# Shaping a minibinder against a DUF3846 domain-containing protein

The target was a DUF3846 domain-containing protein from Gammaproteobacteria.

Target sequence: MSICDEAMSKATNKGYLITAEGCTPVDIPKEDGLQTMYKLIGCSMVQSFDWELSNGKTVSLYLDEEGLFSSGIKLGCILHGADSPVVGNIIVLGTPDYSDGEGYDTSAPEDFEEHQLIARKGLLDICA

Starting binder: SKYRIAKQLVEKALRIFEETGGNKEKTLVAIRNEMERLGVSRKDAKEYLAWIAFIIAEPDPKERQANVDEFLEKVAAQ

Structure prediction before any mutation:
């Protein structure tokens, strides 16, 4: 591992981006990670919530807060255990670390796989 | 009850979807308007609209019906 790779590891959290095409690893900057999330999801405002995976681990999910209210072809997912589908690309990170009194994002589990989160996927054609 | 309203909405959605030749936009707009007319809460409206969008997006009638059944079962359990 190069010195440059080691510095990048300290500056980012490792997460996952879920799109209609699949699940790919992504790096989310520890500082100003929201701008990277906006680009990856394709939105200007994210909602977030924690979710228990089928393997019992908990992650934090980030999605377009207004996904149902803007037009376009979007990912639709039924999460394991959910009461309703979610809309739009999903960023997966670890749950916040509150050890010093504030919540800081953490990296997703290294063994994360899409099937642990998502029961079914589809494409939604939203016409706002 | 929430179940009765949800069932009413999805049945109306499927009817509009068929009558419009599969027009998702007209279907979802009509359902949004109907939910507003019925006084459905904002929280429930987001949930029901997401389910109905997911249901009408499924081209296979058997799988679409299975999604309807799942939606209604989840509403009934609330």
């Amino acid at each position: 591992m190069s010195i440059c790779d080691e510095a990048m590891s300290k500056a980012t959290n490792k997460g996952y981006l879920i799109t209609a095409e699949g699940c790919t690893p992504v790096d989310i900057p520890k500082e100003d990670g929201l701008q990277t999330m906006y680009k990856l999801i394709g939105c200007s405002m994210v909602q977030s919530f924690d979710w228990e995976l089928s393997n019992g681990k908990t992650v934090s999910l980030y999605l377009d807060e207004e996904g149902l209210f803007s037009s376009g072809i979007k990912l639709g997912c039924i999460l394991h255990g959910a009461d309703s589908p979610v809309v739009g690309n999903i960023i997966v990170l670890g749950t916040p670390d509150y050890s010093d009194g504030e919540g800081y994002d953490t990296s997703a589990p290294e063994d994360f796989e899409e099937h642990q989160l998502i029961a079914r996927k589809g494409l939604l054609d939203i016409c706002a | 009850s929430k179940y009765r309203i949800a069932k009413q909405l999805v049945e109306k959605a499927l009817r509009i979807f068929e009558e419009t030749g599969g027009n998702k936009e007209k279907t979802l707009v009509a359902i949004r308007n109907e939910m507003e007319r019925l006084g459905v809460s904002r929280k429930d409206a987001k949930e029901y609209l997401a389910w109905i969008a997911f249901i009408i997006a499924e081209p296979d009638p058997k799988e679409r019906q299975a999604n309807v059944d799942e939606f209604l079962e989840k509403v009934a359990a609330q």

All structures here were predicted, and every verdict on binding was computed from them rather than measured.

## Helices 2 and 3 against the target's loops

Our first mutant was E25->D + A50->M. Binder E25 had rested on target C127, and A50 on target L68. Predicted engagement of the target waned, so the starting design remained our reference, the best so far. No reliable pose emerged, leaving the cause open.

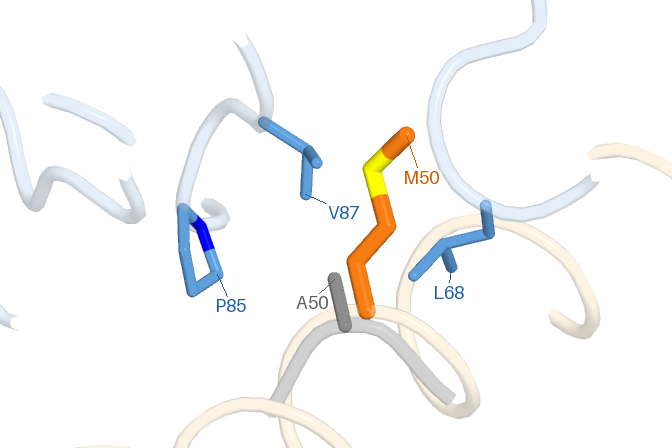
A50->M near target L68, P85 and V87, with the old side chain gray, the new one orange and target residues blue. Only one of the repeated predictions is pictured each time, with dashes for its possible hydrogen bonds; the discussion ignores those that don't recur across predictions.

Next came E47->M + A53->V. E47 had leaned on target S84, while A53 only grazed target L124 and I126. The computed effect was highly favorable for binding, and this became the reference. In a shifted pose, M47 met target D83 and V53 met target L68, while binder K24 hydrogen-bonded to the backbone of target L68 and S70. Removing a negative charge near D83 may have helped, as may valine's extra nonpolar bulk.

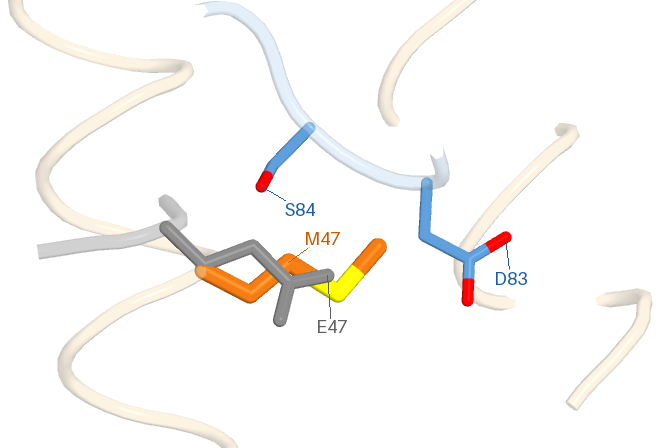
E47->M beside target D83 and S84.

With K24->P + K46->E, we swapped that lysine, which also touched target I73, and K46, which had no steady partner. Predicted binding was weaker than the reference's. P24 sat on target I126, E46 brushed target L68, and binder A57 lost its backbone hydrogen bond to target D125. Proline cannot donate lysine's hydrogen bonds, and in this combination apparently nothing compensated.

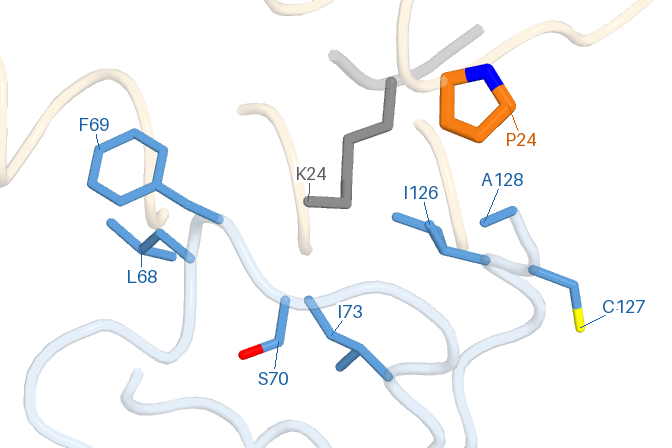
K24->P with target L68, S70, I73 and I126.

In M47->H + N67->A, the methionine had touched target D83 and the asparagine had hydrogen-bonded to target R120. The prediction was a probable impairment, and a large one. No pose was dependable, though alanine's inability to make that bond offered one possible reason.

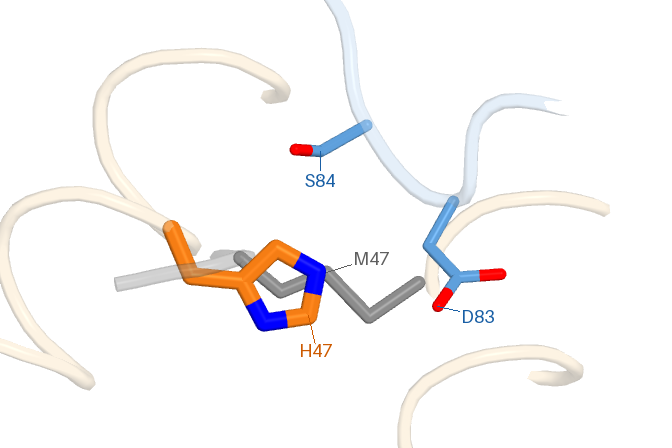
M47->H beside target D83 and S84.

## Helix 3 and the target's strands

That brought us to F17->M + A57->I. F17 had no lasting contact, while A57 lay on target L124 and paired backbones with target D125. Modelled engagement waned sharply. M17 stayed out of contact, and I57 kept L124 but lost the backbone bond. Perhaps a branched side chain hindered that close approach.

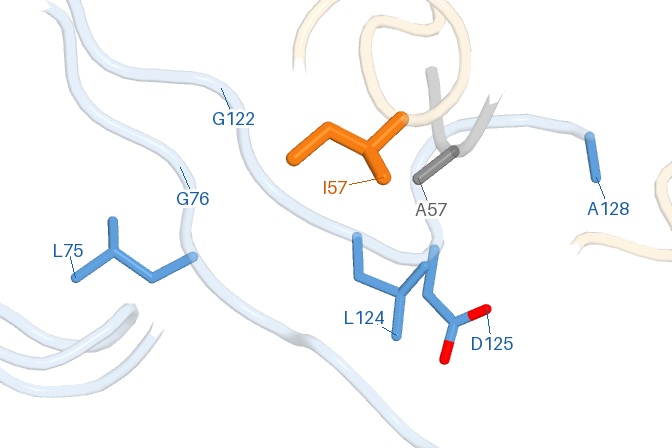
A57->I with target G122, L124 and D125.

A57->V + E70->M changed the same alanine, along with the glutamate that formed a salt bridge to target R120. The predicted effect was strongly unfavorable. V57 touched target L124 and I126 without the backbone bond, again suggesting that branching fitted poorly. M70 settled on target I78, and although binder E63 took over the salt bridge, that seemed insufficient.

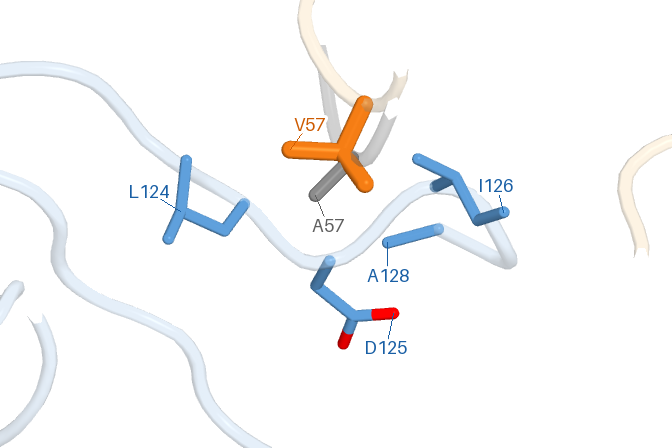
A57->V with target L124, D125 and I126.

Then we had V10->A + K24->P + K46->E. Of these, only K24 had steadily held the target, at L68, S70 and I73. Binding was computed to be far weaker than the reference's. The pose moved, P24 met target L124, and the backbone bond to target D125 vanished again. A10 made no steady contact, so any harm it added may have come through the binder's own packing.

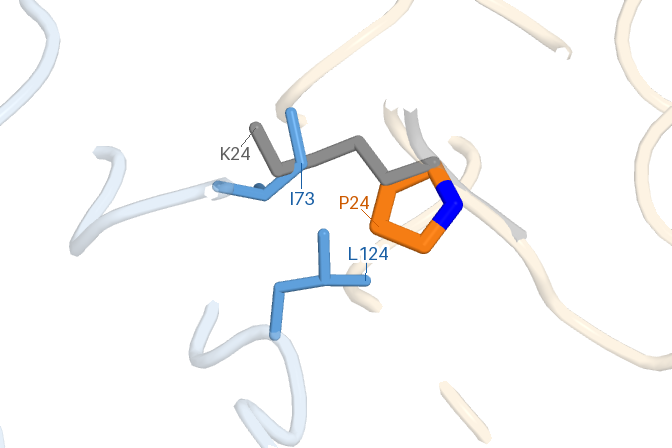
K24->P near target I73 and L124, with the old binder laid onto the new pose.

K24->M + A50->S + F54->M took in the lysine again, plus A50, which sat on target L68 and P85, and F54, which spanned target G76, I78, P85, G122 and L124. The forecast was a probable severe impairment. M24 found target I126, S50 kept only P85, and M54 let go of G122 and L124. A polar serine and a slimmer methionine likely covered this nonpolar surface less well.

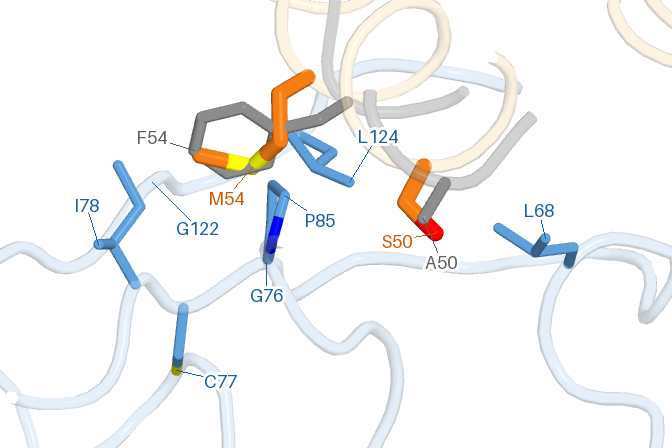
F54->M and A50->S with target L68, I78, P85 and L124.

F54->S + E58->I replaced that same ring and a loop glutamate that skimmed target L123 and L124. Predicted engagement fell steeply. With no trustworthy pose, we could only suspect that serine left the ring's space unfilled.

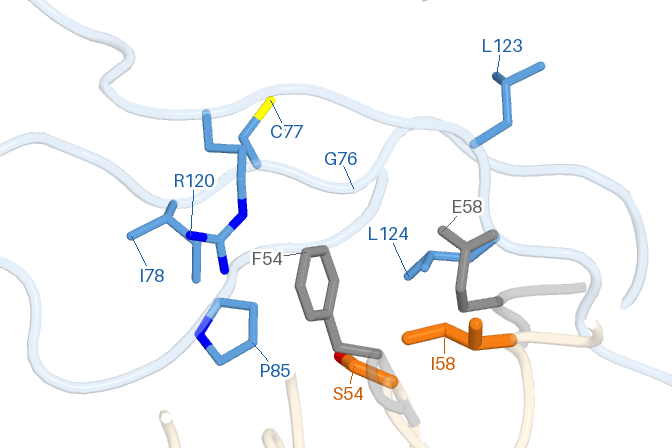
F54->S and E58->I with target I78, P85, L123 and L124.

## The flanks of the interface

In F17->P + L28->F, F17 had been out of steady contact and L28 had leaned on target F69. The computed effect was very unfavorable. F28 reached target F69 and I126, but binder K24 lost target L68 and I73. The larger ring may have displaced the lysine, or P17 may have disturbed helix 1.

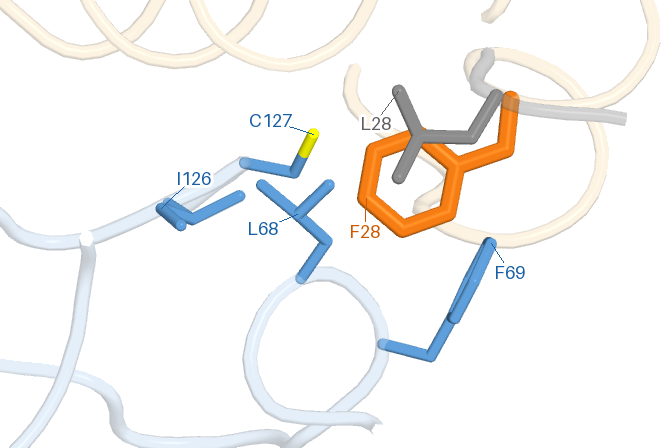
L28->F with target L68, F69 and I126.

M47->S + E70->Q altered the partners of target D83 and R120, respectively. Predicted binding was much weaker than the reference's. S47 scarcely reached target D83 and S84, and Q70 held R120 by a hydrogen bond alone. Less packing and a lost charge pair were both plausible costs.

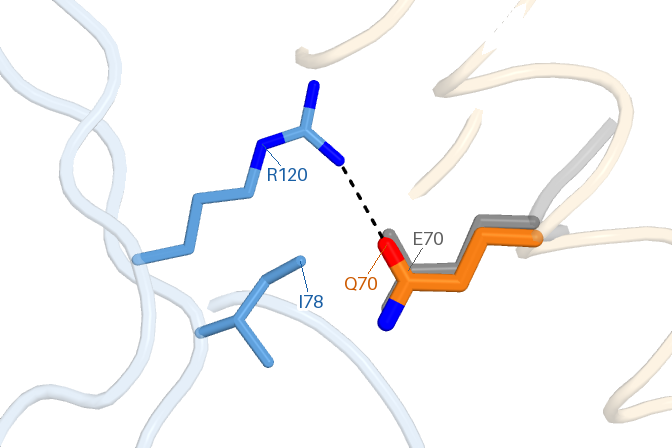
E70->Q with target I78 and R120.

M47->F + V53->A put a ring where methionine had met target D83, and restored alanine where valine had met target L68. The model indicated a probable major impairment. The pose shifted, with F47 on target D83 and S84, A53 merely grazing target L124 and I126, and binder K24 stripped of both loop hydrogen bonds. This was consistent with valine mattering, though the ring could also have been responsible.

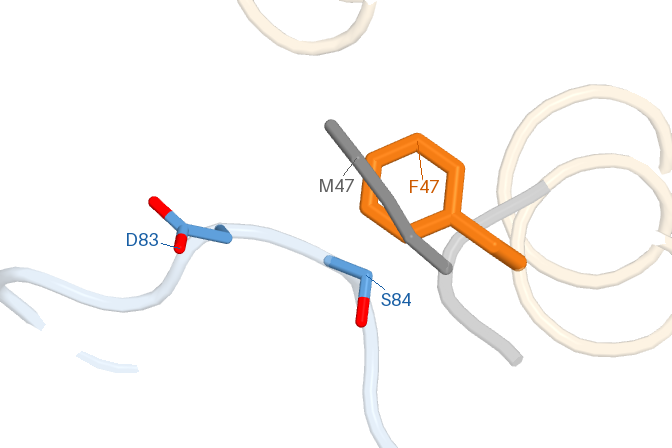
M47->F beside target D83 and S84.

Before L28->F + A57->E + E70->A, L28 had touched target F69, A57 target L124 and D125, and E70 target R120. Computed engagement dropped markedly. In an altered pose, F28 hardly reached target D125 and C127, and A70 had no steady partner. E57 still touched L124 and bonded to the backbone of D125, so the missing salt bridge and helix 2's lost contacts were perhaps likelier causes.

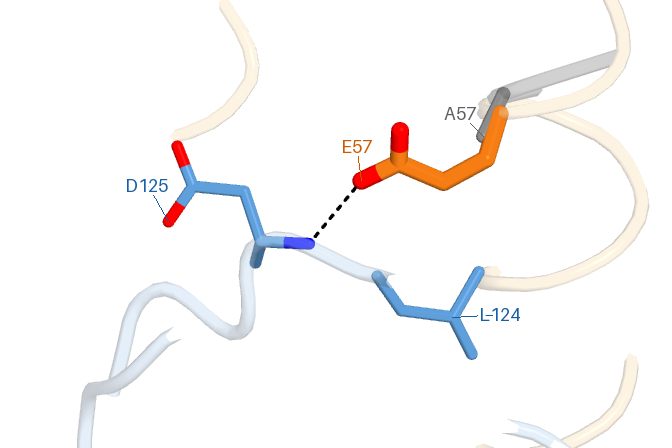
A57->E near target L124 and D125, with the old binder laid onto the new pose.

K24->H + W51->M + P59->H involved the loop-binding lysine, a proline lying on target D125, and a tryptophan that covered target I78, S84 and P85 while hydrogen-bonding to the backbone of target D83. The predicted effect was heavily unfavorable. No convincing pose was found, but methionine offers neither tryptophan's broad face nor its hydrogen-bond donor, which may have mattered.

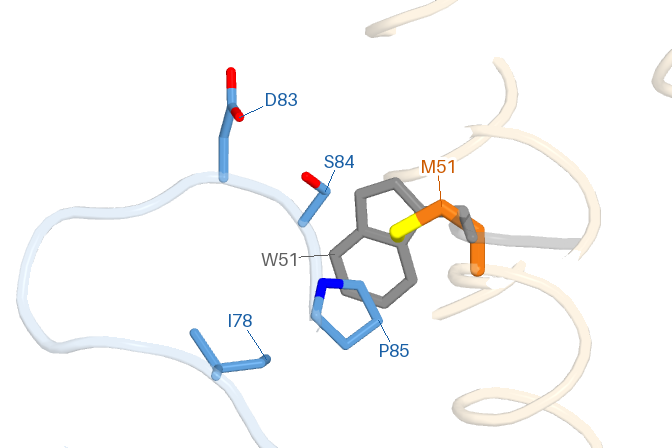
W51->M with target I78, D83, S84 and P85.

## Around the target's L68 and D83 loops

We came to K24->P + P61->L. K24 had held target L68, S70 and I73, while P61, in helix 4, had no steady contact. Predicted binding was stronger than the reference's, and both swaps were carried forward. The binder repositioned: P24 met target L124, binder E25 touched target S71, and binder E25 and R32 hydrogen-bonded to the backbone of target G72 and L68, respectively. These contacts may have made up for the lysine's. Since P24 had appeared in two losing mutants, its value seemed to depend on the accompanying swaps, even though L61 made no steady contact itself.

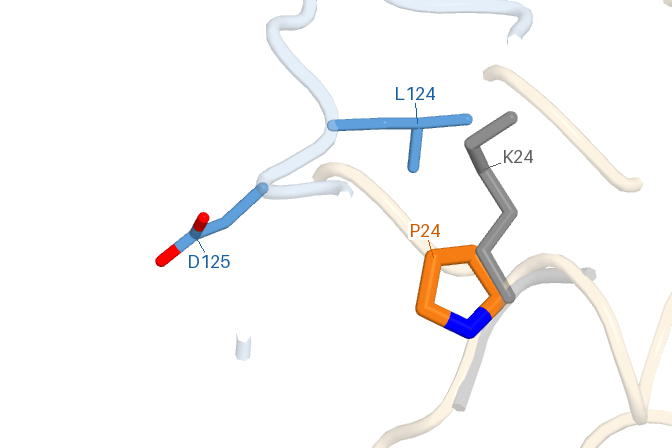
K24->P near target L124 and D125, with the old binder laid onto the new pose.

On this new reference came M35->I + K46->E + I56->L. M35 had no steady partner, K46 now lay on target L68 and F69, and I56 on target L124. The prediction was a probable improvement, and this mutant became the reference. E46 kept both partners, while I35 and L56 had no regular contact. Helix 2 left target S71 and G72, with binder P24 now on target D125, and binder E25 and L28 on target C127. Repacking within the binder might explain this, but no swap was isolated.

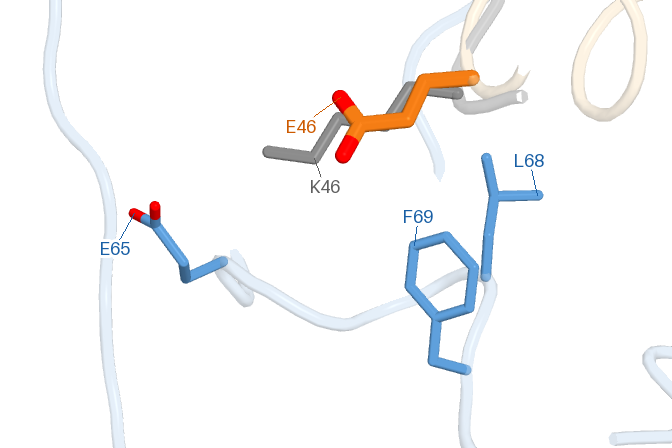
K46->E with target E65, L68 and F69.

W51->N + E70->Y exchanged the tryptophan at target I78 and D83 to P85, and the glutamate paired with target R120. Modelled engagement waned greatly. N51 kept the backbone bond to D83 but none of the packing, and Y70 lay against I78 and R120 without a salt bridge. The hydrogen bond apparently could not offset those losses.

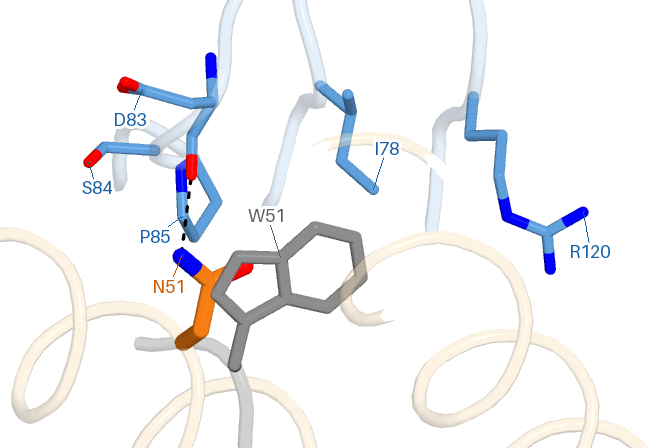
W51->N with target I78, D83, S84 and P85.

## The interface as a whole

The best design overall carried K24->P + M35->I + K46->E + E47->M + A53->V + I56->L + P61->L. It had a confidently modelled interface and was predicted to bind far better than the start.

Final binder: SKYRIAKQLVEKALRIFEETGGNPEKTLVAIRNEIERLGVSRKDAEMYLAWIVFILAEPDLKERQANVDEFLEKVAAQ

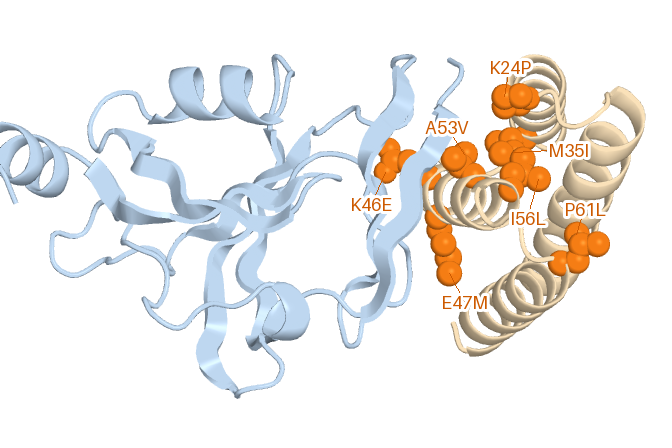
The final complex, with the target pale blue, the binder pale orange and side chains that differ from the start as orange spheres.

So what did this target want? The predictions favored a nonpolar face on binder helix 3, with aromatic W51 and F54 over target I78 and P85, small A50 against target L68 and P85, and V53 on target L124 and I126. At binder position 47, methionine fared best.

On one flank, they favored binder N67 hydrogen-bonding to target R120, acidic E70 pairing with that arginine, and basic K74 pairing with target D83. On the other, binder P24, E25 and L28 gathered on target C127, binder R32 bonded to the backbone of target L68 and C127, and binder E46 and L49 covered target L68.

They disfavored mutants that removed either central aromatic ring, neutralized binder E70, or enlarged binder A50 or A57. Every swap came with others, however, so these were lessons about combinations, and K24->P and K46->E each appeared in both losing and winning designs.